# Shaping a nanobody against a ribbon-helix-helix protein

The target is a ribbon-helix-helix domain-containing protein from Alphaproteobacteria, and the sequence used here may be a single domain of it. The site is a mostly helical surface on which small and aliphatic side chains lie among charged ones.

Target sequence: MPPAIRKCSVSIAGHATSISLEADFWLALKAIAARRGVSLNALIAGIDSRREGNLSSALRVFVLNDLQALLTAAGFSTDPSPSDLSPDPDPPASSPPG

Starting nanobody (VHH): EVKLVESGGGLVQPGGSLRLSCAASGSVSNLYYMGWYRQTPGKQRDLVADINYNGYPFYGDSVKGRFTISRDNTKNTVYLQMNSLKPEDTAVYYCYGLSVYGEEYWGQGTQVTVSS

Here is the predicted structure of the unmutated complex.
Amino acid sequence: MPPAIRKCSVSIAGHATSISLEADFWLALKAIAARRGVSLNALIAGIDSRREGNLSSALRVFVLNDLQALLTAAGFSTDPSPSDLSPDPDPPASSPPG
Amino acid sequence: EVKLVESGGGLVQPGGSLRLSCAASGSVSNLYYMGWYRQTPGKQRDLVADINYNGYPFYGDSVKGRFTISRDNTKNTVYLQMNSLKPEDTAVYYCYGLSVYGEEYWGQGTQVTVSS
């Protein structure tokens, strides 16, 4: 799948809204909508009506949360701990510029 | 196998409230979605609400603001709190479960009737 961002126009509450998402997120949203028996527009409108902040960000977080729930239900740990969410230390600098 | 058993339906006046419950038994750790659909005679089943294993909910447009879905993974149970009920909410409500393997499970349905 191409990693390119795709801009699509969707109708939300009678307004055309332009949304930019990477292709993989569009595919994930389509699959999620199909599993629920709702149109992609209806899924997006439902997420938009409850979002705080940017719609594209809310859609990505929705997809992420869906995948996290799948992994947790399948028995994989996805619970972040403070150490799991801490930025990784920079890899050791292999350059001896020291 | 997963079995889904609904309870809590019934007759209620407009403006009233009901709470539906659905208990899952069997391999319930495999249900990454649980939720509710409803159906009136002659129409397709419509999504009311669902909630994923991590507690993130999604609501259909016709029920948002009035219904609240929640899930207790220790009891393998999903709940639907229905407030401000309208005659249009009259339907058979089906509990739904989706496994991590894509298997769909349906309850037998519980009647909700909103009438004066």

Residues are numbered sequentially along each chain, without an antibody numbering scheme. All structures are computer models, and every effect on binding is predicted by scoring them rather than measured.

The site can be read in three parts. Target R35, R36 and D66 form a charged region, where binder Y32 and Y33 of CDR1 make hydrogen bonds and binder D50 forms a salt bridge to target R36. Target A69, L70, T72, A73 and A74 form an alanine-rich helical face, met by binder Y32, N52, Y53, N54 and V100. Target L43, G46, I47 and F62 form a hydrophobic patch under binder F58.

Each round makes one or more changes to the reference, meaning the best nanobody so far, and is compared with it.

## The alanine-rich face and the CDR1 edge

Round 1 tries N52E/Y56I/V100S, and the modelled interaction gets much weaker. In the reference, binder N52 and Y56 of CDR2 rest against target A69 and N65 respectively, while binder V100 of CDR3 covers target L70, A73 and A74. The variant cannot be placed reliably on the target, so its contacts are unknown. A charge beside alanine and a hydroxyl in place of a nonpolar contact are both plausible costs, but their effects cannot be separated. The starting design remains the reference.

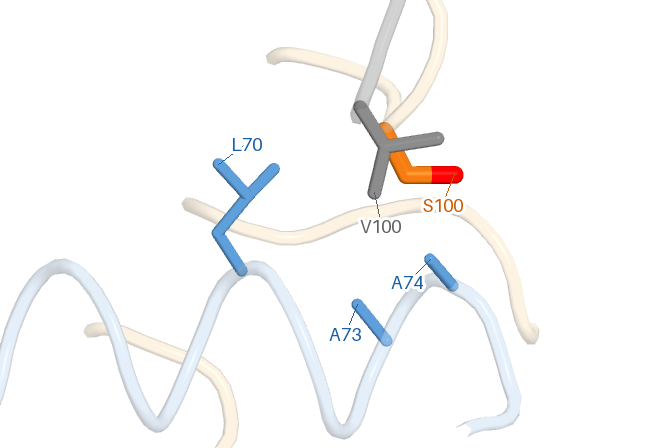
V100S is shown near target L70, A73 and A74 with the variant laid onto the reference pose, the old side chain in gray, the new one in orange and target residues in blue. Here and below, any dashes link polar atoms that lie close in one sampled model; the discussion ignores those that don't recur across predictions.

Round 2 makes the single change V28I, and predicted affinity stays about level. Neither valine nor the slightly larger isoleucine keeps a lasting contact with the target from this CDR1 position, which probably explains the indifference. Elsewhere, binder F58 loses its contact with target I47 at no evident cost. The change is not kept.

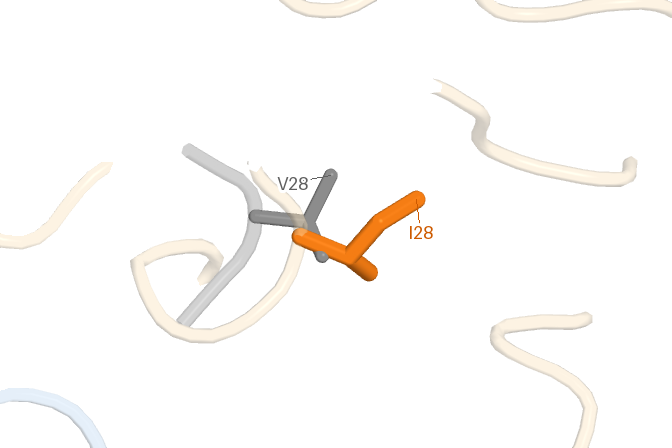
V28I is shown in CDR1, with no target residue near enough to be drawn.

In round 3, S29F is roughly equal to the reference by the score. Binder S29 only grazes target A73, and the much larger phenylalanine finds no stable partner. Binder Y32 loses its hydrogen bond to target R35, while binder F58 and Y59 lose touch with target F62 and R50 respectively. The contacts do not explain why these losses are tolerated. Serine stays.

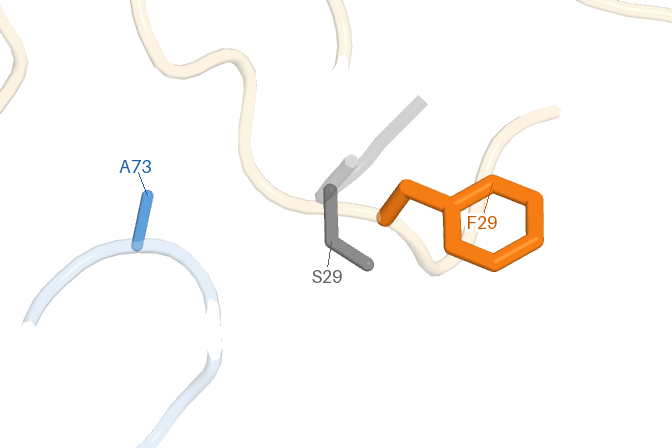
S29F is shown beside target A73.

## The charged region and the hydrophobic patch

Round 4 combines Y33D/Y56V/L98F and is predicted to impair binding severely. Binder Y33 normally lies against target R36 and D66 and hydrogen bonds to both. Binder Y56 meets target N65, and binder L98 of CDR3 just reaches target R35. The variant has no dependable bound arrangement. Aspartate at position 33 removes the ring and could put a negative charge near target D66, a reasonable explanation, although the other two changes may contribute. All three are discarded.

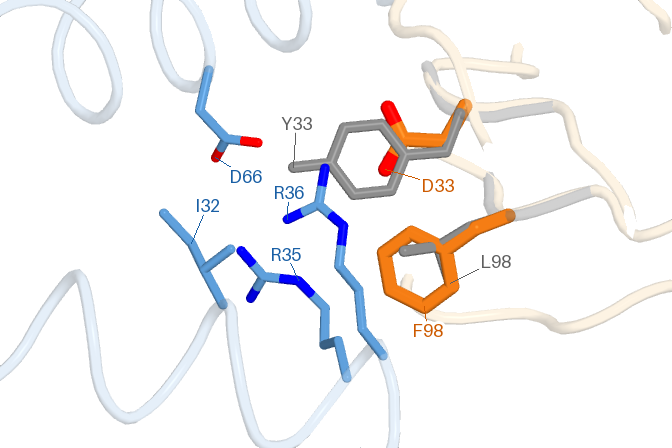
Y33D and L98F are overlaid on the reference pose near target I32, R35, R36 and D66.

Round 5 alters CDR2 with Y53F/N54L/F58L, leaving the modelled interaction about as strong as before. Binder F53 keeps the tyrosine's contacts with target T72 and A73 but gives up A69. Binder L54 spreads across target Q68, A69 and T72, where asparagine meets only A69. Binder L58 retains target R36, G46 and I47 but loses L43 and F62. Packing also lapses between binder D50 and target R36, and between binder Y59 and target R50. Gains and losses may offset each other, and the reference is unchanged.

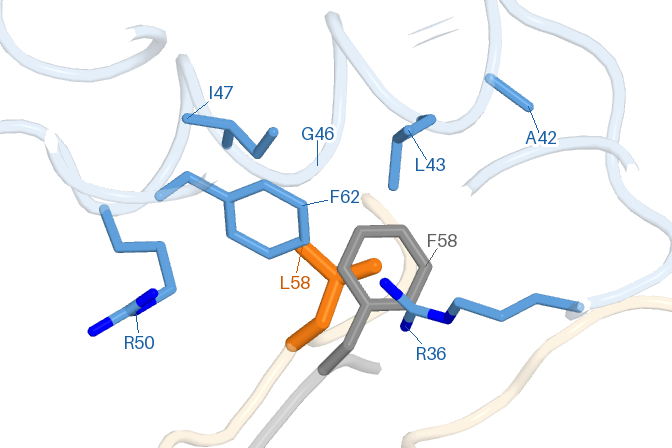
F58L is shown among target R36, L43, G46, I47 and F62.

Round 6 isolates F58L, with no appreciable shift in predicted affinity. Here the leucine touches target R36, L43 and G46, but misses I47 and F62, which the phenylalanine reaches. Binder Y33, D50 and Y59 also lose packing against target D66, R36 and R50 respectively. The patch appears to accept a smaller hydrophobic side chain without needing an aromatic ring. Leucine brings no advantage, so binder F58 remains.

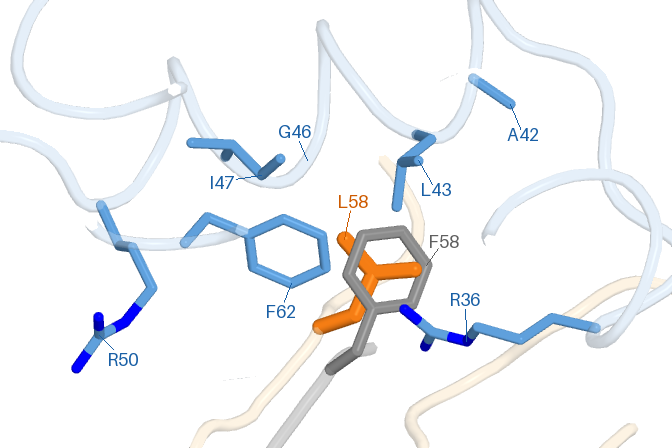
The lone F58L change is shown with target R36, L43, G46, I47 and F62.

## The loops along the helical face

Round 7 introduces Y32N/Y56I/V100S, and predicted affinity decreases sharply. In the reference, binder Y32 links two parts of the site by hydrogen bonding to target R35 while lying over target A69 and L70. Binder V100 also covers target L70, and binder Y56 sits against target N65. No trustworthy pose emerges for the variant. Small polar residues at binder positions 32 and 100 would plausibly leave much of the nonpolar helical face uncovered. The set is dropped.

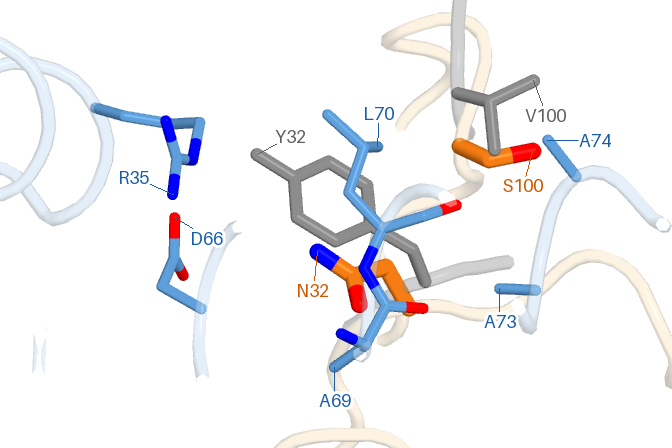
Y32N and V100S are shown with target R35, D66, A69, L70, A73 and A74.

Round 8 tests Y32N alone, which is predicted to diminish binding. Again the nanobody's position is uncertain. Asparagine can form hydrogen bonds, but it is probably too short to reach target R35 while covering A69 and L70 as tyrosine does. The loss is smaller than in round 7, suggesting that Y56I, V100S or both add to the damage there. Binder Y32 is retained.

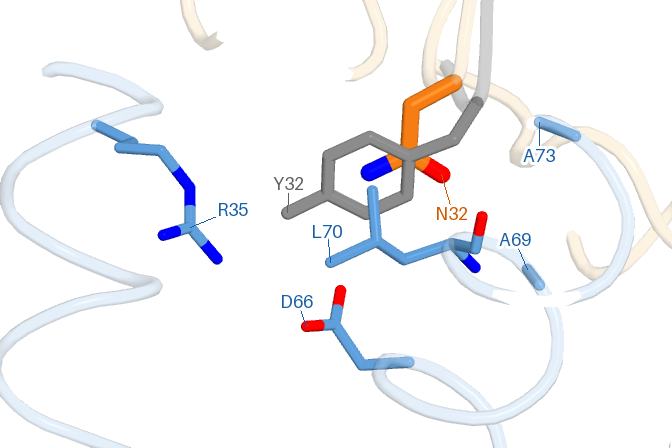
Y32N is shown near target R35, D66, A69, L70 and A73.

In round 9, Y56F/Y59M/V100L is inferior by the score. The changes remove a hydroxyl beside target N65, replace the ring that meets target R50, and lengthen the side chain over target L70, A73 and A74. Leucine preserves the hydrophobic character of valine but branches differently, so shape may matter at binder position 100. With no reliable model of the new contacts, however, none of the three can be singled out, and none is kept.

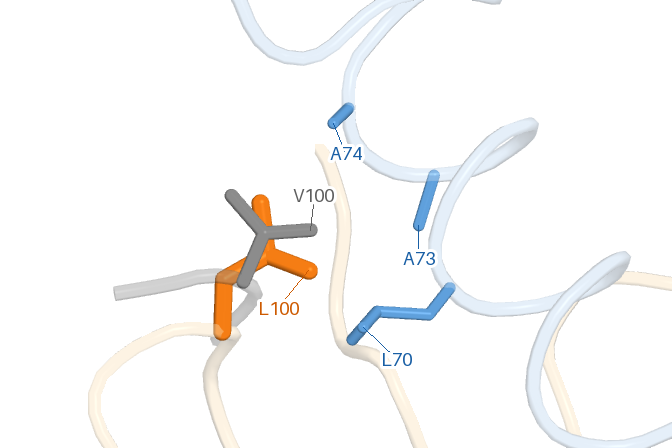
V100L is shown against target L70, A73 and A74.

Round 10 brings together V28I/N52T/Y56I, and the modelled interaction gets stronger. Binder I28, like the valine before it, has no persistent target contact. Binder T52 keeps the contact that asparagine makes with target A69, and its methyl group may suit that small nonpolar neighbor. Binder I56 only brushes target N65, where tyrosine packs more fully, and binder Y33 loses its hydrogen bond to target R36.

These contacts do not readily explain the gain. Since V28I alone is neutral in round 2, the CDR2 changes are the likelier source, though neither is isolated. The result also shows that Y56I can be tolerated, shifting suspicion toward its companions in rounds 1 and 7. All three changes pass into the new reference.

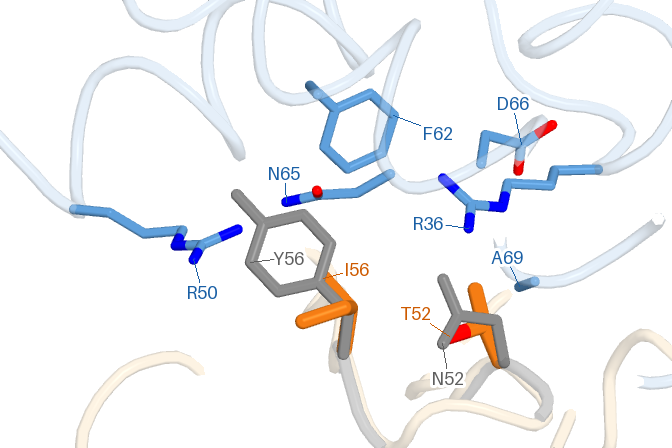
N52T and Y56I are shown with target R36, R50, F62, N65, D66 and A69.

## Aromatic side chains across the site

Round 11 applies Y33S/F58P/V100I to this reference, and the variant is far inferior by the score. Before the changes, binder Y33 lies against target R36 and D66 and hydrogen bonds to the latter. Binder F58 covers target L43, G46 and F62, and binder V100 covers target L70, A73 and A74. Afterward, no convincing complex is obtained. Serine lacks the reach of tyrosine, and proline both removes an aromatic ring and constrains the backbone. Either could be costly, and a contribution from isoleucine cannot be excluded. The reference stands.

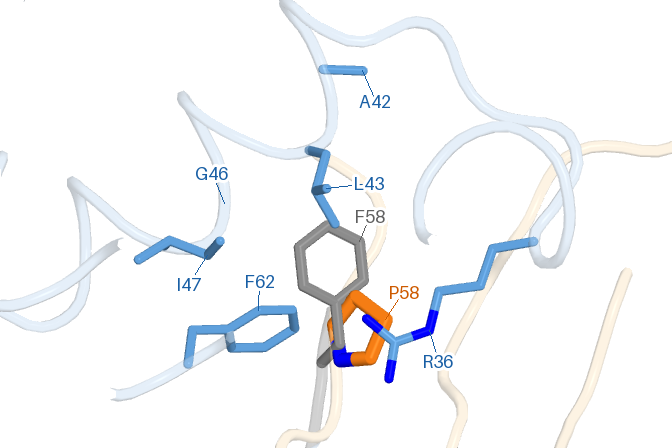
F58P is superimposed on the reference pose near target R36, L43, G46, I47 and F62.

With Y32R/Y53W/P57V in round 12, predicted affinity decreases greatly. In this reference, binder Y32 hydrogen bonds to target R35 and D66 and lies across target D66, A69 and L70. Binder Y53 rests on target T72 and A73, while binder P57 has no regular partner on the target. The variant's placement is unresolved. Arginine might be repelled by target R35, tryptophan might crowd the helix, and losing proline might alter the shape of CDR2, but these remain possibilities. None of the changes is carried forward.

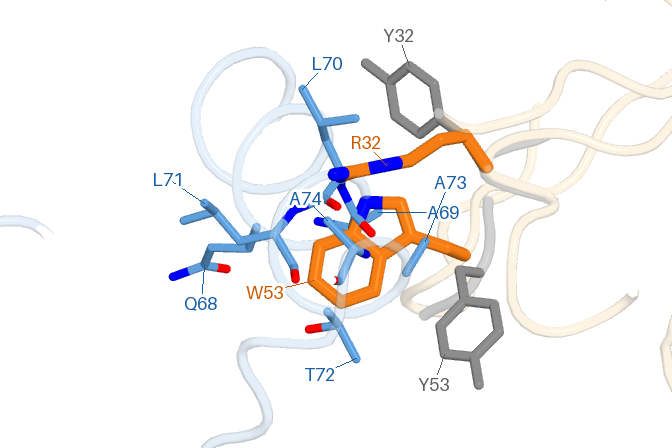
Y32R and Y53W are laid onto the reference pose beside target residues Q68 through A74.

Round 13 repeats Y32N on the current reference, and the modelled interaction becomes far weaker. The tyrosine's hydrogen bonds and packing give way to a complex that cannot be modelled with confidence. The penalty exceeds that of round 8, perhaps because binder Y32 now engages target D66 as well as R35. Together, the two single changes give direct evidence that this tyrosine matters to the predicted interface, and it stays.

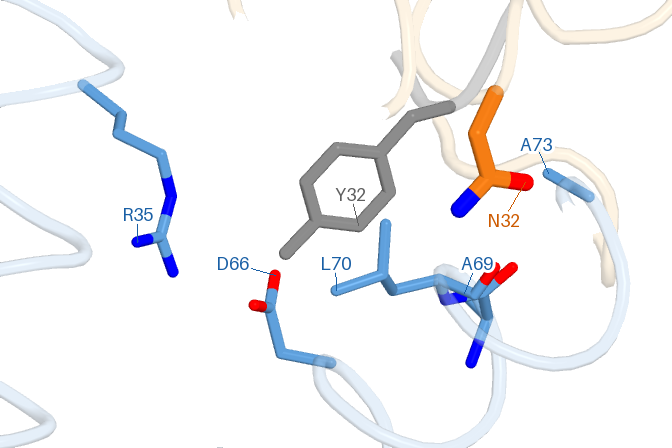
Y32N is overlaid on the reference pose with target R35, D66, A69, L70 and A73.

Round 14 tries T52S/F58L/Y101S, a combination predicted to impair binding. Without the methyl group of threonine, binder S52 makes only glancing contact with target A69 and R36. Binder L58 keeps target L43 but exchanges G46 and F62 for R36 and V38. Binder position 101 has no consistent contact as either tyrosine or serine. Packing is also lost between binder Y33 and target D66, and between binder D50 and target R36. Because F58L is neutral in the starting design, a looser fit at position 52 is a plausible cause, although leucine may behave differently here and Y101S could act indirectly. The variant is set aside.

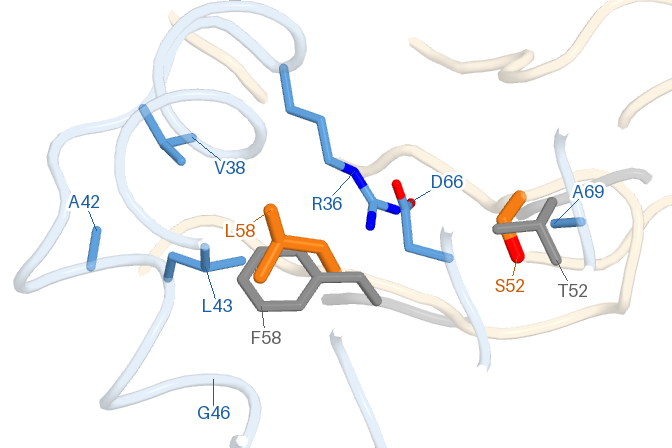
F58L and T52S are shown with target R36, V38, L43, G46, D66 and A69.

## The CDR2 and CDR3 margins

Round 15 makes the change I56V, and predicted affinity increases. Isoleucine only skims target N65, whereas valine settles against it despite having one carbon fewer. The shorter branched side chain may simply fit this margin more easily. The same valine appears in round 4, so the loss there more probably comes from Y33D or L98F. Binder V56 joins the reference.

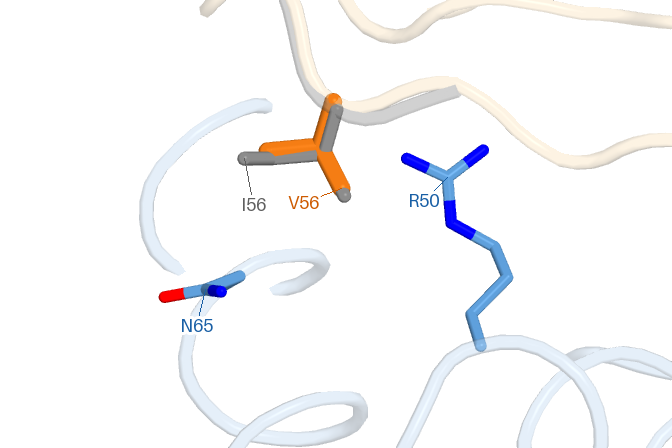
I56V is shown near target R50 and N65.

In round 16, G102Y is predicted to boost binding. Glycine at this CDR3 position makes no sustained contact, but tyrosine lies against target R35. An aromatic ring is a natural partner for arginine, offering a broad surface and the possibility of a cation-π interaction. Binder Y33 also gains packing and a hydrogen bond with target R35, and binder L47 in the framework gains contact with target R36. The benefit may therefore include a closer fit of neighboring residues. The change is kept.

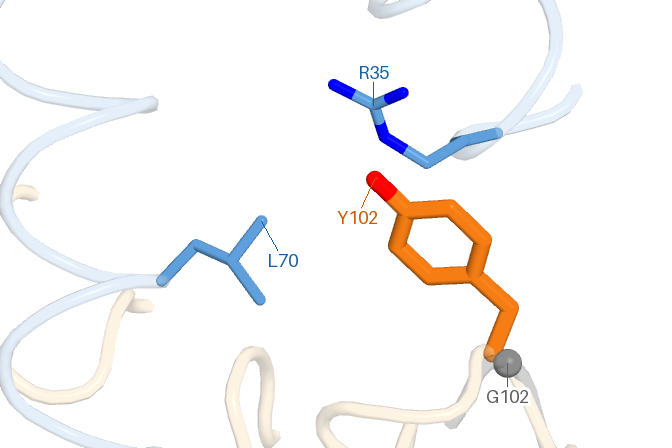
G102Y is shown with target R35 and L70.

## The assembled interface

The best design is the product of round 16, which differs from the start by V28I/N52T/Y56V/G102Y. It is far superior to the starting nanobody by the score, and its interface is predicted with moderate confidence.

Final nanobody: EVKLVESGGGLVQPGGSLRLSCAASGSISNLYYMGWYRQTPGKQRDLVADITYNGVPFYGDSVKGRFTISRDNTKNTVYLQMNSLKPEDTAVYYCYGLSVYYEEYWGQGTQVTVSS

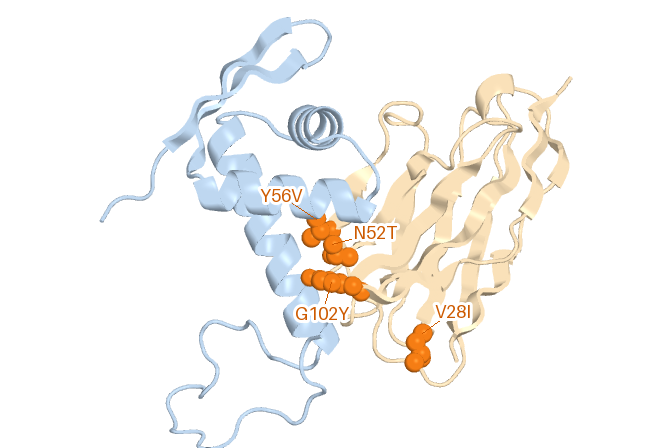
The whole final complex is shown with the target in pale blue, the binder in pale orange and the side chains that differ from the start as orange spheres.

At the charged region, the predictions favor tyrosines, which can both pack and hydrogen bond. Binder Y32 has the firmest support, and both it and binder Y33 bond to target R35 and D66, while binder Y102 adds a ring against target R35. Target R36 is held by a salt bridge from binder D50, a hydrogen bond from binder Y37 to its backbone, and packing from binder L47, although no round varies these three.

Along the helical face, the predictions favor compact branched side chains: threonine at binder position 52 and valine at 56 and 100. Valine 56 is supported by a single change, although its contact with target N65 is not a steady feature of the final model. The evidence at positions 52 and 100 comes only from combinations. The hydrophobic patch suits phenylalanine at binder position 58, with leucine tolerated in the starting design.

The clearest change to avoid is shortening binder Y32 to asparagine. More tentatively, the predictions disfavor combinations that put charges at binder positions 32, 33 or 52, serine at 33, 52 or 100, or proline at 58, and they show no benefit from added bulk alone at 28 or 29.